# Mutating a nanobody against a Ferroplasma nascent polypeptide-associated complex protein

The target was the nascent polypeptide-associated complex protein from Ferroplasma, possibly a single domain of it.

Target sequence: MNPRDVRRMMNQMGIKSTEMPDVKEVILKGKDKDYIIENASVTMIEAQGQKTFQVLGTMKEKPKSASVEEFDDEDIKLVMSQCNVSREKAIEALRKADGEPAQAIIDLGN

Starting nanobody, numbered sequentially along the chain: EVQLVESGGGLVQAGDSLRLSCTASGRTFDNDLYAWFRQAPGKEREFVSVIFPLHGITDYADSVRGRFSISADSAKNTVYLQMNSLKPEDTAVYYCAVINVALVPRTLNESDLDHWGQGTQVTVSS

Predicted complex (target, then binder):
Amino acid sequence: MNPRDVRRMMNQMGIKSTEMPDVKEVILKGKDKDYIIENASVTMIEAQGQKTFQVLGTMKEKPKSASVEEFDDEDIKLVMSQCNVSREKAIEALRKADGEPAQAIIDLGN
Amino acid sequence: EVQLVESGGGLVQAGDSLRLSCTASGRTFDNDLYAWFRQAPGKEREFVSVIFPLHGITDYADSVRGRFSISADSAKNTVYLQMNSLKPEDTAVYYCAVINVALVPRTLNESDLDHWGQGTQVTVSS
Repeated sequence: MNPRDVRRMMNQMGIKSTEMPDVKEVILKGKDKDYIIENASVTMIEAQGQKTFQVLGTMKEKPKSASVEEFDDEDIKLVMSQCNVSREKAIEALRKADGEPAQAIIDLGN
Repeated sequence: EVQLVESGGGLVQAGDSLRLSCTASGRTFDNDLYAWFRQAPGKEREFVSVIFPLHGITDYADSVRGRFSISADSAKNTVYLQMNSLKPEDTAVYYCAVINVALVPRTLNESDLDHWGQGTQVTVSS
């Protein structure tokens, strides 16, 4: 079948398929890790008010520990210097303290 | 590697019913269009019916509307064509096809857009 005939059939069914060439990367944020698809080719399929996406590309997994945007770098450095702990320990303490550096310092000090 | 296997064809009398099956493998079933086409001797292949299983959206050629019904069973990766009130003019080889809707905006060639089964013969005698 040629693509014009397929597009006509899809239009009669209320189905739209749209390339998204401006999308270069897709990030799937999971509970325990993130999945990053670089150099993504993305097609959106829309029907009955719902959108689904086909994503093609190389997928990489990243652990969520030490997330870059989870805490302010200044807060991490404060906990590290006040408690003489590693960056990873400071991040763990901030996570338990809901991002509050004063509470994280208290938790590590005792 | 998409594979489509049709079954259920045969010889029947005018007014009879017949149910065709098409089982798909090698792809995610719900996100593609599945269609039935037919080709009578000496004629061009013509559209019969189509389904988008994810939403259950269907369409039919005018010549079969009201007599034929397309459906899908996603658990079995199978599309069905229920053909009722069959007529001698319904005699044809019936083909199942899968159409990759995600490739439509990307392709100028037909080679990867669709895949076809080998066909099943339906013969309706008067």

All structures and outcomes below were predicted by computation, and none was measured in an experiment.

1. Phe52→Leu/Asp59→Gly scored below the starting nanobody, which remained the template. In CDR2, Phe52 had rested against target Ile15, Ile45 and Ala47, whereas leucine reached only Ile15. Position 59 merely grazed the target with either residue. Although binder His55 gained a hydrogen bond to target Thr52, the smaller side chain at 52 may have left a hydrophobic patch underfilled.

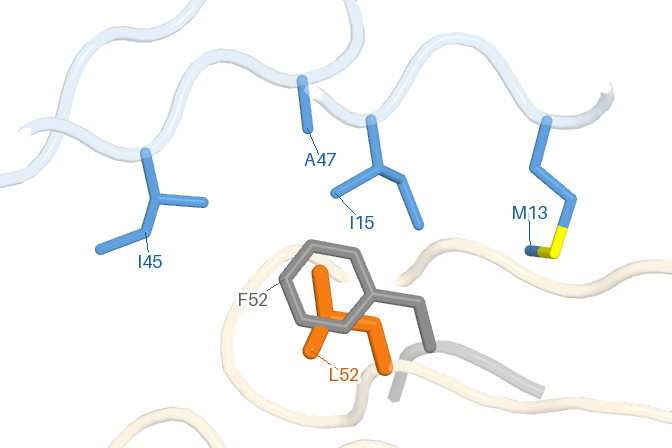
Phe52→Leu beside target Met13, Ile15, Ile45 and Ala47, with the old side chain gray, the new one orange and target residues blue. These views use one predicted model apiece and draw its polar contacts as dashes; the discussion ignores those that don't recur across predictions.

2. Ile99→Leu/Ala102→Leu was strongly disfavored by the calculation. In the template's CDR3, Ile99 touched target Met1 and Val6, while Ala102 lay against target Thr43 and Gln54 and made a backbone hydrogen bond to Thr43. The variant could not be placed reliably, so its contacts were unknown. Leucine may have been too bulky where alanine sat so close to a target strand.

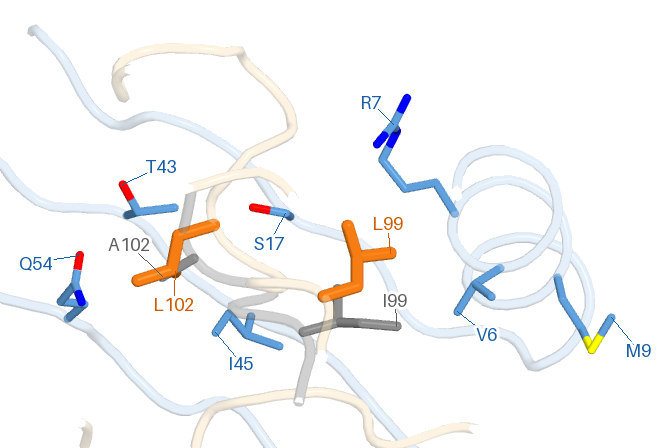
Ala102→Leu and Ile99→Leu with target Val6, Arg7, Met9, Ser17, Thr43, Ile45 and Gln54.

3. Leu33→Val/Pro105→Arg/Arg106→Leu was predicted to be severely damaging, and no dependable binding geometry emerged. Leu33 in CDR1 had contacted target Met13. In CDR3, Pro105 had lain along target Ser17, Thr18 and Glu19, and Arg106 had formed a salt bridge with Glu19 and a hydrogen bond to target Thr43. Leucine could supply neither polar interaction, a plausible cost that could not be separated from the other mutations.

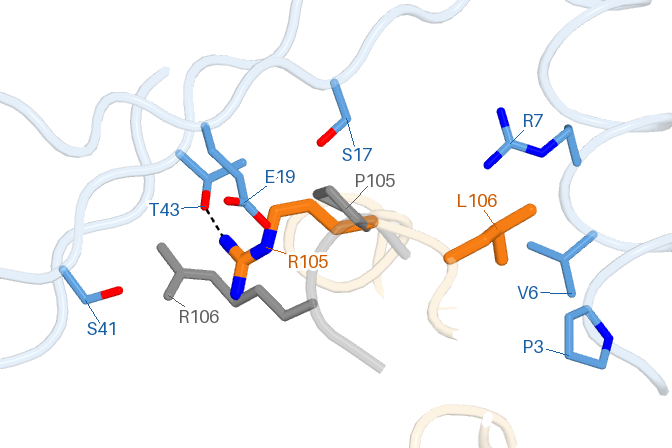
Pro105→Arg and Arg106→Leu with target Pro3, Val6, Arg7, Ser17, Glu19, Ser41 and Thr43.

4. Asn31→Thr/Asp114→Phe scored above the template and replaced it. Asp114 in CDR3 had hydrogen-bonded to the backbone of target Met1; phenylalanine instead packed against Met1 and Val6, and framework Phe47 also reached Met1. Position 31 in CDR1 stayed at the fringe, near target Thr52. Covering the target's greasy N-terminal side chains was a plausible source of the gain, although neither mutation was tried alone.

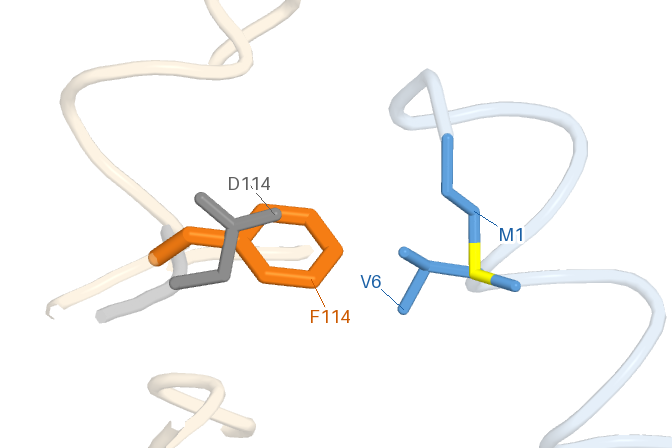
Asp114→Phe beside target Met1 and Val6.

5. Thr31→Val/Ile57→Tyr/Phe114→Ile was computed to be highly unfavorable. Val31 made closer contact with target Thr52, but the other two positions lost partners. Ile57 in CDR2 had spanned target Met13, Ile15 and Gln48, and tyrosine no longer met Ile15. Ile114 kept target Met1 but missed Val6, and binder Phe47 also lost Met1. Thinner hydrophobic packing at both sites probably contributed.

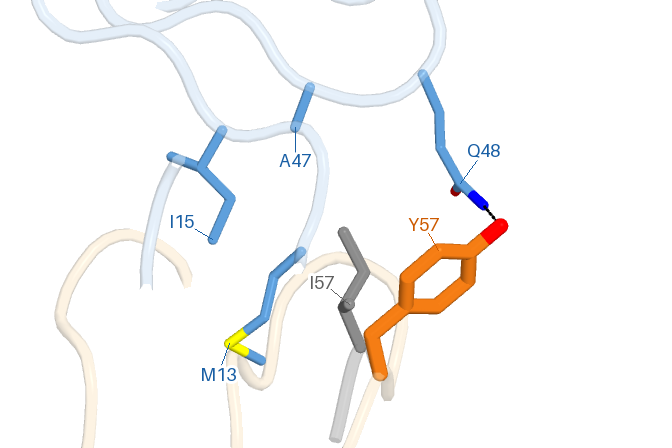
Ile57→Tyr beside target Met13, Ile15, Ala47 and Gln48.

6. The calculation heavily disfavored Val50→Pro/Asp59→Thr/Val104→Ala. Pro50 in CDR2 retained valine's contacts with target Met9 and Met13, and position 59 remained peripheral. In CDR3, Ala104 kept the backbone hydrogen bond to target Arg7 and the contact with Met10, but stopped packing against Arg7. These modest changes hardly explained so large a drop; proline may also have strained the nanobody's own strand.

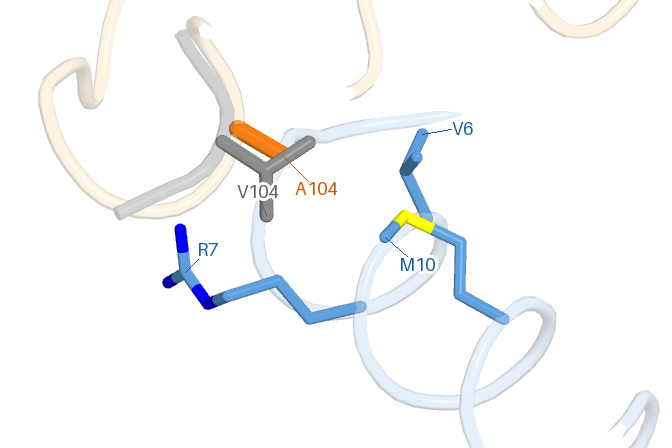
Val104→Ala beside target Val6, Arg7 and Met10.

7. Phe52→Leu/Ala102→Thr/Arg106→Leu scored far below the template. Leu52 still touched target Ile15, the only close partner of Phe52 in this template, and Thr102 kept alanine's contacts with target Thr43 and Gln54. Leu106 stayed against target Glu19 but gave up the salt bridge, along with hydrogen bonds to Thr43 and the Val42 backbone. Losing the arginine's polar network was the likeliest explanation.

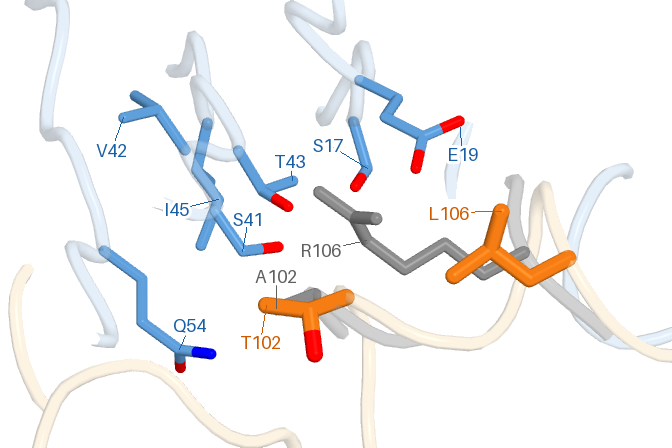
Ala102→Thr and Arg106→Leu with target Ser17, Glu19, Ser41, Val42, Thr43, Ile45 and Gln54.

8. Pro105→Ile/Phe114→Tyr was predicted to be damaging. Isoleucine touched the same stretch as proline, target Ser17 to Glu19. Tyr114 kept target Met1 and added a hydrogen bond to its backbone, but lost Val6, while binder Leu33 lost target Met13. The cost may have come from this rearranged packing or from removing proline's restraint on the CDR3 backbone.

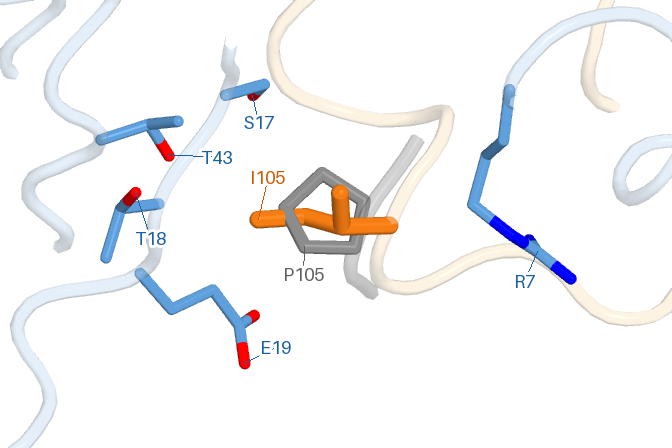
Pro105→Ile beside target Arg7, Ser17, Thr18, Glu19 and Thr43.

9. His55→Gly/Glu110→Pro was predicted to be tolerated, scoring about level with the template, which was retained. His55 in CDR2 had packed against target Ala47, Gln48 and Gln50 and hydrogen-bonded to the Ala47 backbone; glycine only brushed Gln48. In CDR3, Pro110 settled against target Pro3, which glutamate had scarcely reached. Either the histidine contributed less than its contacts suggested, or the proline compensated.

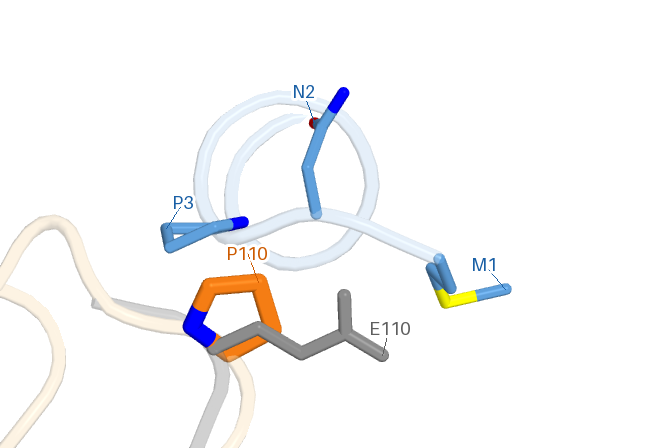
Glu110→Pro beside target Met1, Asn2 and Pro3.

10. Phe52→Leu/Pro105→Leu was disfavored by the calculation. Position 52 kept target Ile15, and Leu105 added target Arg7 to proline's contacts. Nearby, however, binder Val101 lost its backbone hydrogen bond to target Ser17, and binder Ala102 stopped packing on target Thr43. This suggested that proline helped hold CDR3 against the target's strands, though Leu52 could have shared the blame.

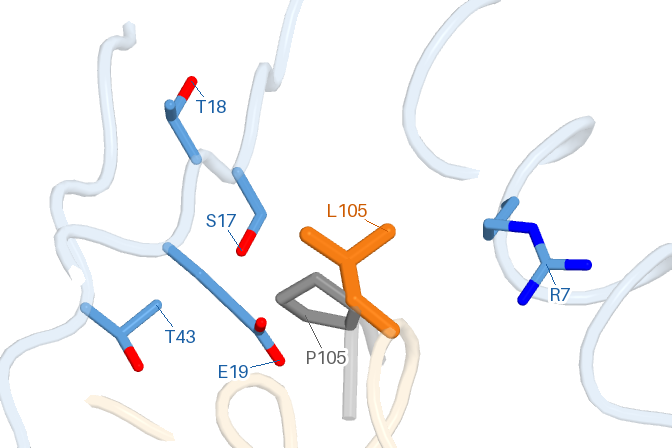
Pro105→Leu beside target Arg7, Ser17, Thr18, Glu19 and Thr43.

11. Phe52→Tyr/Asp59→Asn/Leu108→Asn was computed to be favorable and became the template. Tyr52 kept target Ile15 and reached Ala47 as well. In CDR3, Asn108 hydrogen-bonded to target Arg7, which leucine had only skimmed, and binder His55 gained a hydrogen bond to target Gln50. Asn59 stayed marginal. Fuller aromatic packing and a polar partner for the arginine could each have helped.

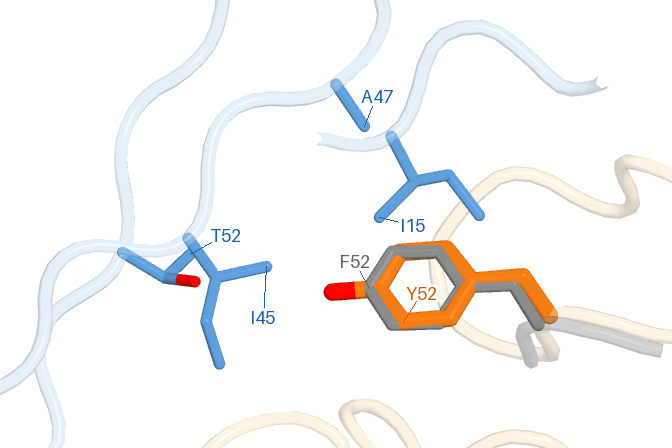
Phe52→Tyr beside target Ile15, Ile45, Ala47 and Thr52.

12. His55→Asn/Asn108→Asp/Glu110→Pro scored below the template. Asp108 turned the hydrogen bond with target Arg7 into a salt bridge, and Pro110 packed against target Asn2 and Pro3. Asn55, however, lost histidine's packing and its hydrogen bonds to target Ala47 and Gln50, and binder Ile57 lost target Ile15. The new charge pair did not ensure a gain, perhaps because exposed salt bridges compete with water.

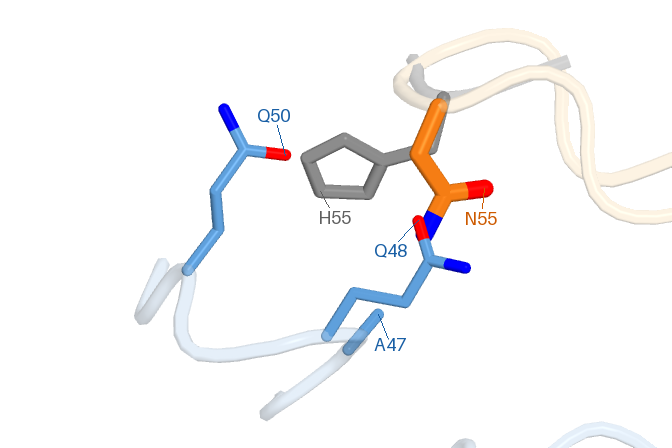
His55→Asn beside target Ala47, Gln48 and Gln50.

13. His55→Gln/Glu110→Pro was computed to be unfavorable. Gln55 preserved packing on target Ala47 and Gln48 and the hydrogen bond to Gln50, but lost the Ala47 backbone bond and the packing on Gln50. Pro110 again met target Asn2 and Pro3. The contacts did not readily explain the decline, since glycine at 55 had given up more and been tolerated alongside Pro110, albeit in the earlier template.

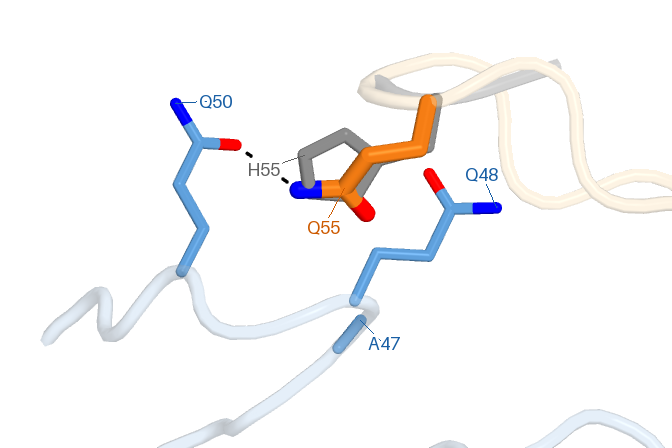
His55→Gln beside target Ala47, Gln48 and Gln50.

14. His55→Phe/Phe114→Ser scored about the same as the template and was not carried forward. Phe55 covered target Ala47, Gln48 and Gln50 without histidine's hydrogen bonds. Ser114 exchanged packing on target Met1 and Val6 for a hydrogen bond to the Met1 backbone, while binder Ile99 and Glu110 picked up contact with Met1. Neither those histidine bonds nor a ring at 114 appeared indispensable, although opposing effects could have canceled.

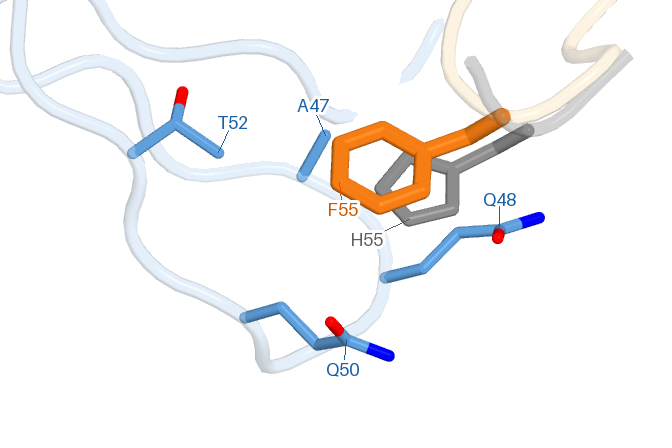
His55→Phe beside target Ala47, Gln48, Gln50 and Thr52.

15. Tyr52→Trp/Val101→Glu/Val104→Ile was predicted to be very damaging, and the nanobody shifted on the target. Trp52 left target Ile15 for Ile45 and Thr52, keeping Ala47. Val101 had packed on target Ile45 and made a backbone hydrogen bond to Ser17; glutamate bonded to Gln54 instead. Ile104 lost valine's backbone bond to target Arg7. Extra bulk, together with a charge introduced beside hydrophobic Ile45, probably disrupted the original fit.

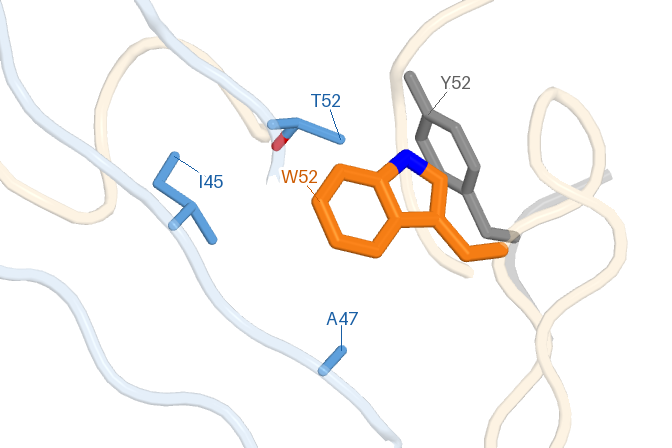
Tyr52→Trp with target Ile45, Ala47 and Thr52, the old binder laid onto the new pose.

16. Leu54→Asn/Ile57→Thr/Pro105→Lys scored far below the template. Position 54 in CDR2 remained at the edge of the interface. Thr57 held target Met13 but lost Ile15 and Gln48. Lys105 touched target Arg7 and hydrogen-bonded to the Ser17 backbone, giving up proline's packing along Ser17 to Glu19. Reduced hydrophobic coverage and a positive charge near Arg7 were both plausible costs.

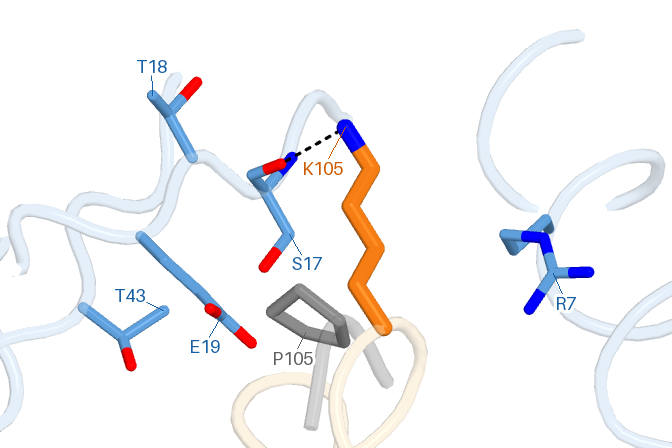
Pro105→Lys beside target Arg7, Ser17, Thr18, Glu19 and Thr43.

The best design was variant 11, carrying Asn31→Thr/Phe52→Tyr/Asp59→Asn/Leu108→Asn/Asp114→Phe. It scored above the starting nanobody, and its interface was predicted with moderate confidence.

Final sequence: EVQLVESGGGLVQAGDSLRLSCTASGRTFDTDLYAWFRQAPGKEREFVSVIYPLHGITNYADSVRGRFSISADSAKNTVYLQMNSLKPEDTAVYYCAVINVALVPRTNNESDLFHWGQGTQVTVSS

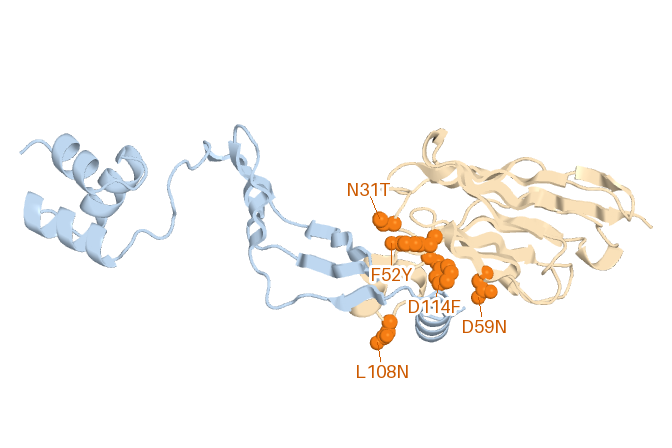
The whole final complex, with the target pale blue, the binder pale orange and side chains that differ from the start as orange spheres.

The predictions favored hydrophobic coverage of the target's methionine-rich N-terminal region. Binder Leu33, Phe37, Phe47, Val50, Ile99 and Phe114 together covered target Met1, Val6, Met9, Met10 and Met13, although serine at 114 was tolerated in one combination. In CDR2, the preferred residues were isoleucine at 57, spanning target Met13, Ile15 and Gln48, and a single aromatic ring at 52, with tyrosine against Ile15 and Ala47 in the best design. Binder position 55 accepted glycine or phenylalanine in the combinations tried, but variants with asparagine or glutamine there scored lower.

In CDR3, the predictions favored compact Val101, Ala102 and Val104, whose backbones bonded to target Ser17, Thr43 and Arg7, followed by a rigid Pro105. They also favored arginine at binder position 106 opposite target Glu19, and a neutral hydrogen-bonding residue at 108 opposite target Arg7. Because every variant combined mutations, these individual preferences were inferences. The changes to avoid, by the same calculations, were leucine or tryptophan at binder position 52, larger residues at 102, a charge at 101, and replacement of Ile57, Val104, Pro105 or Arg106.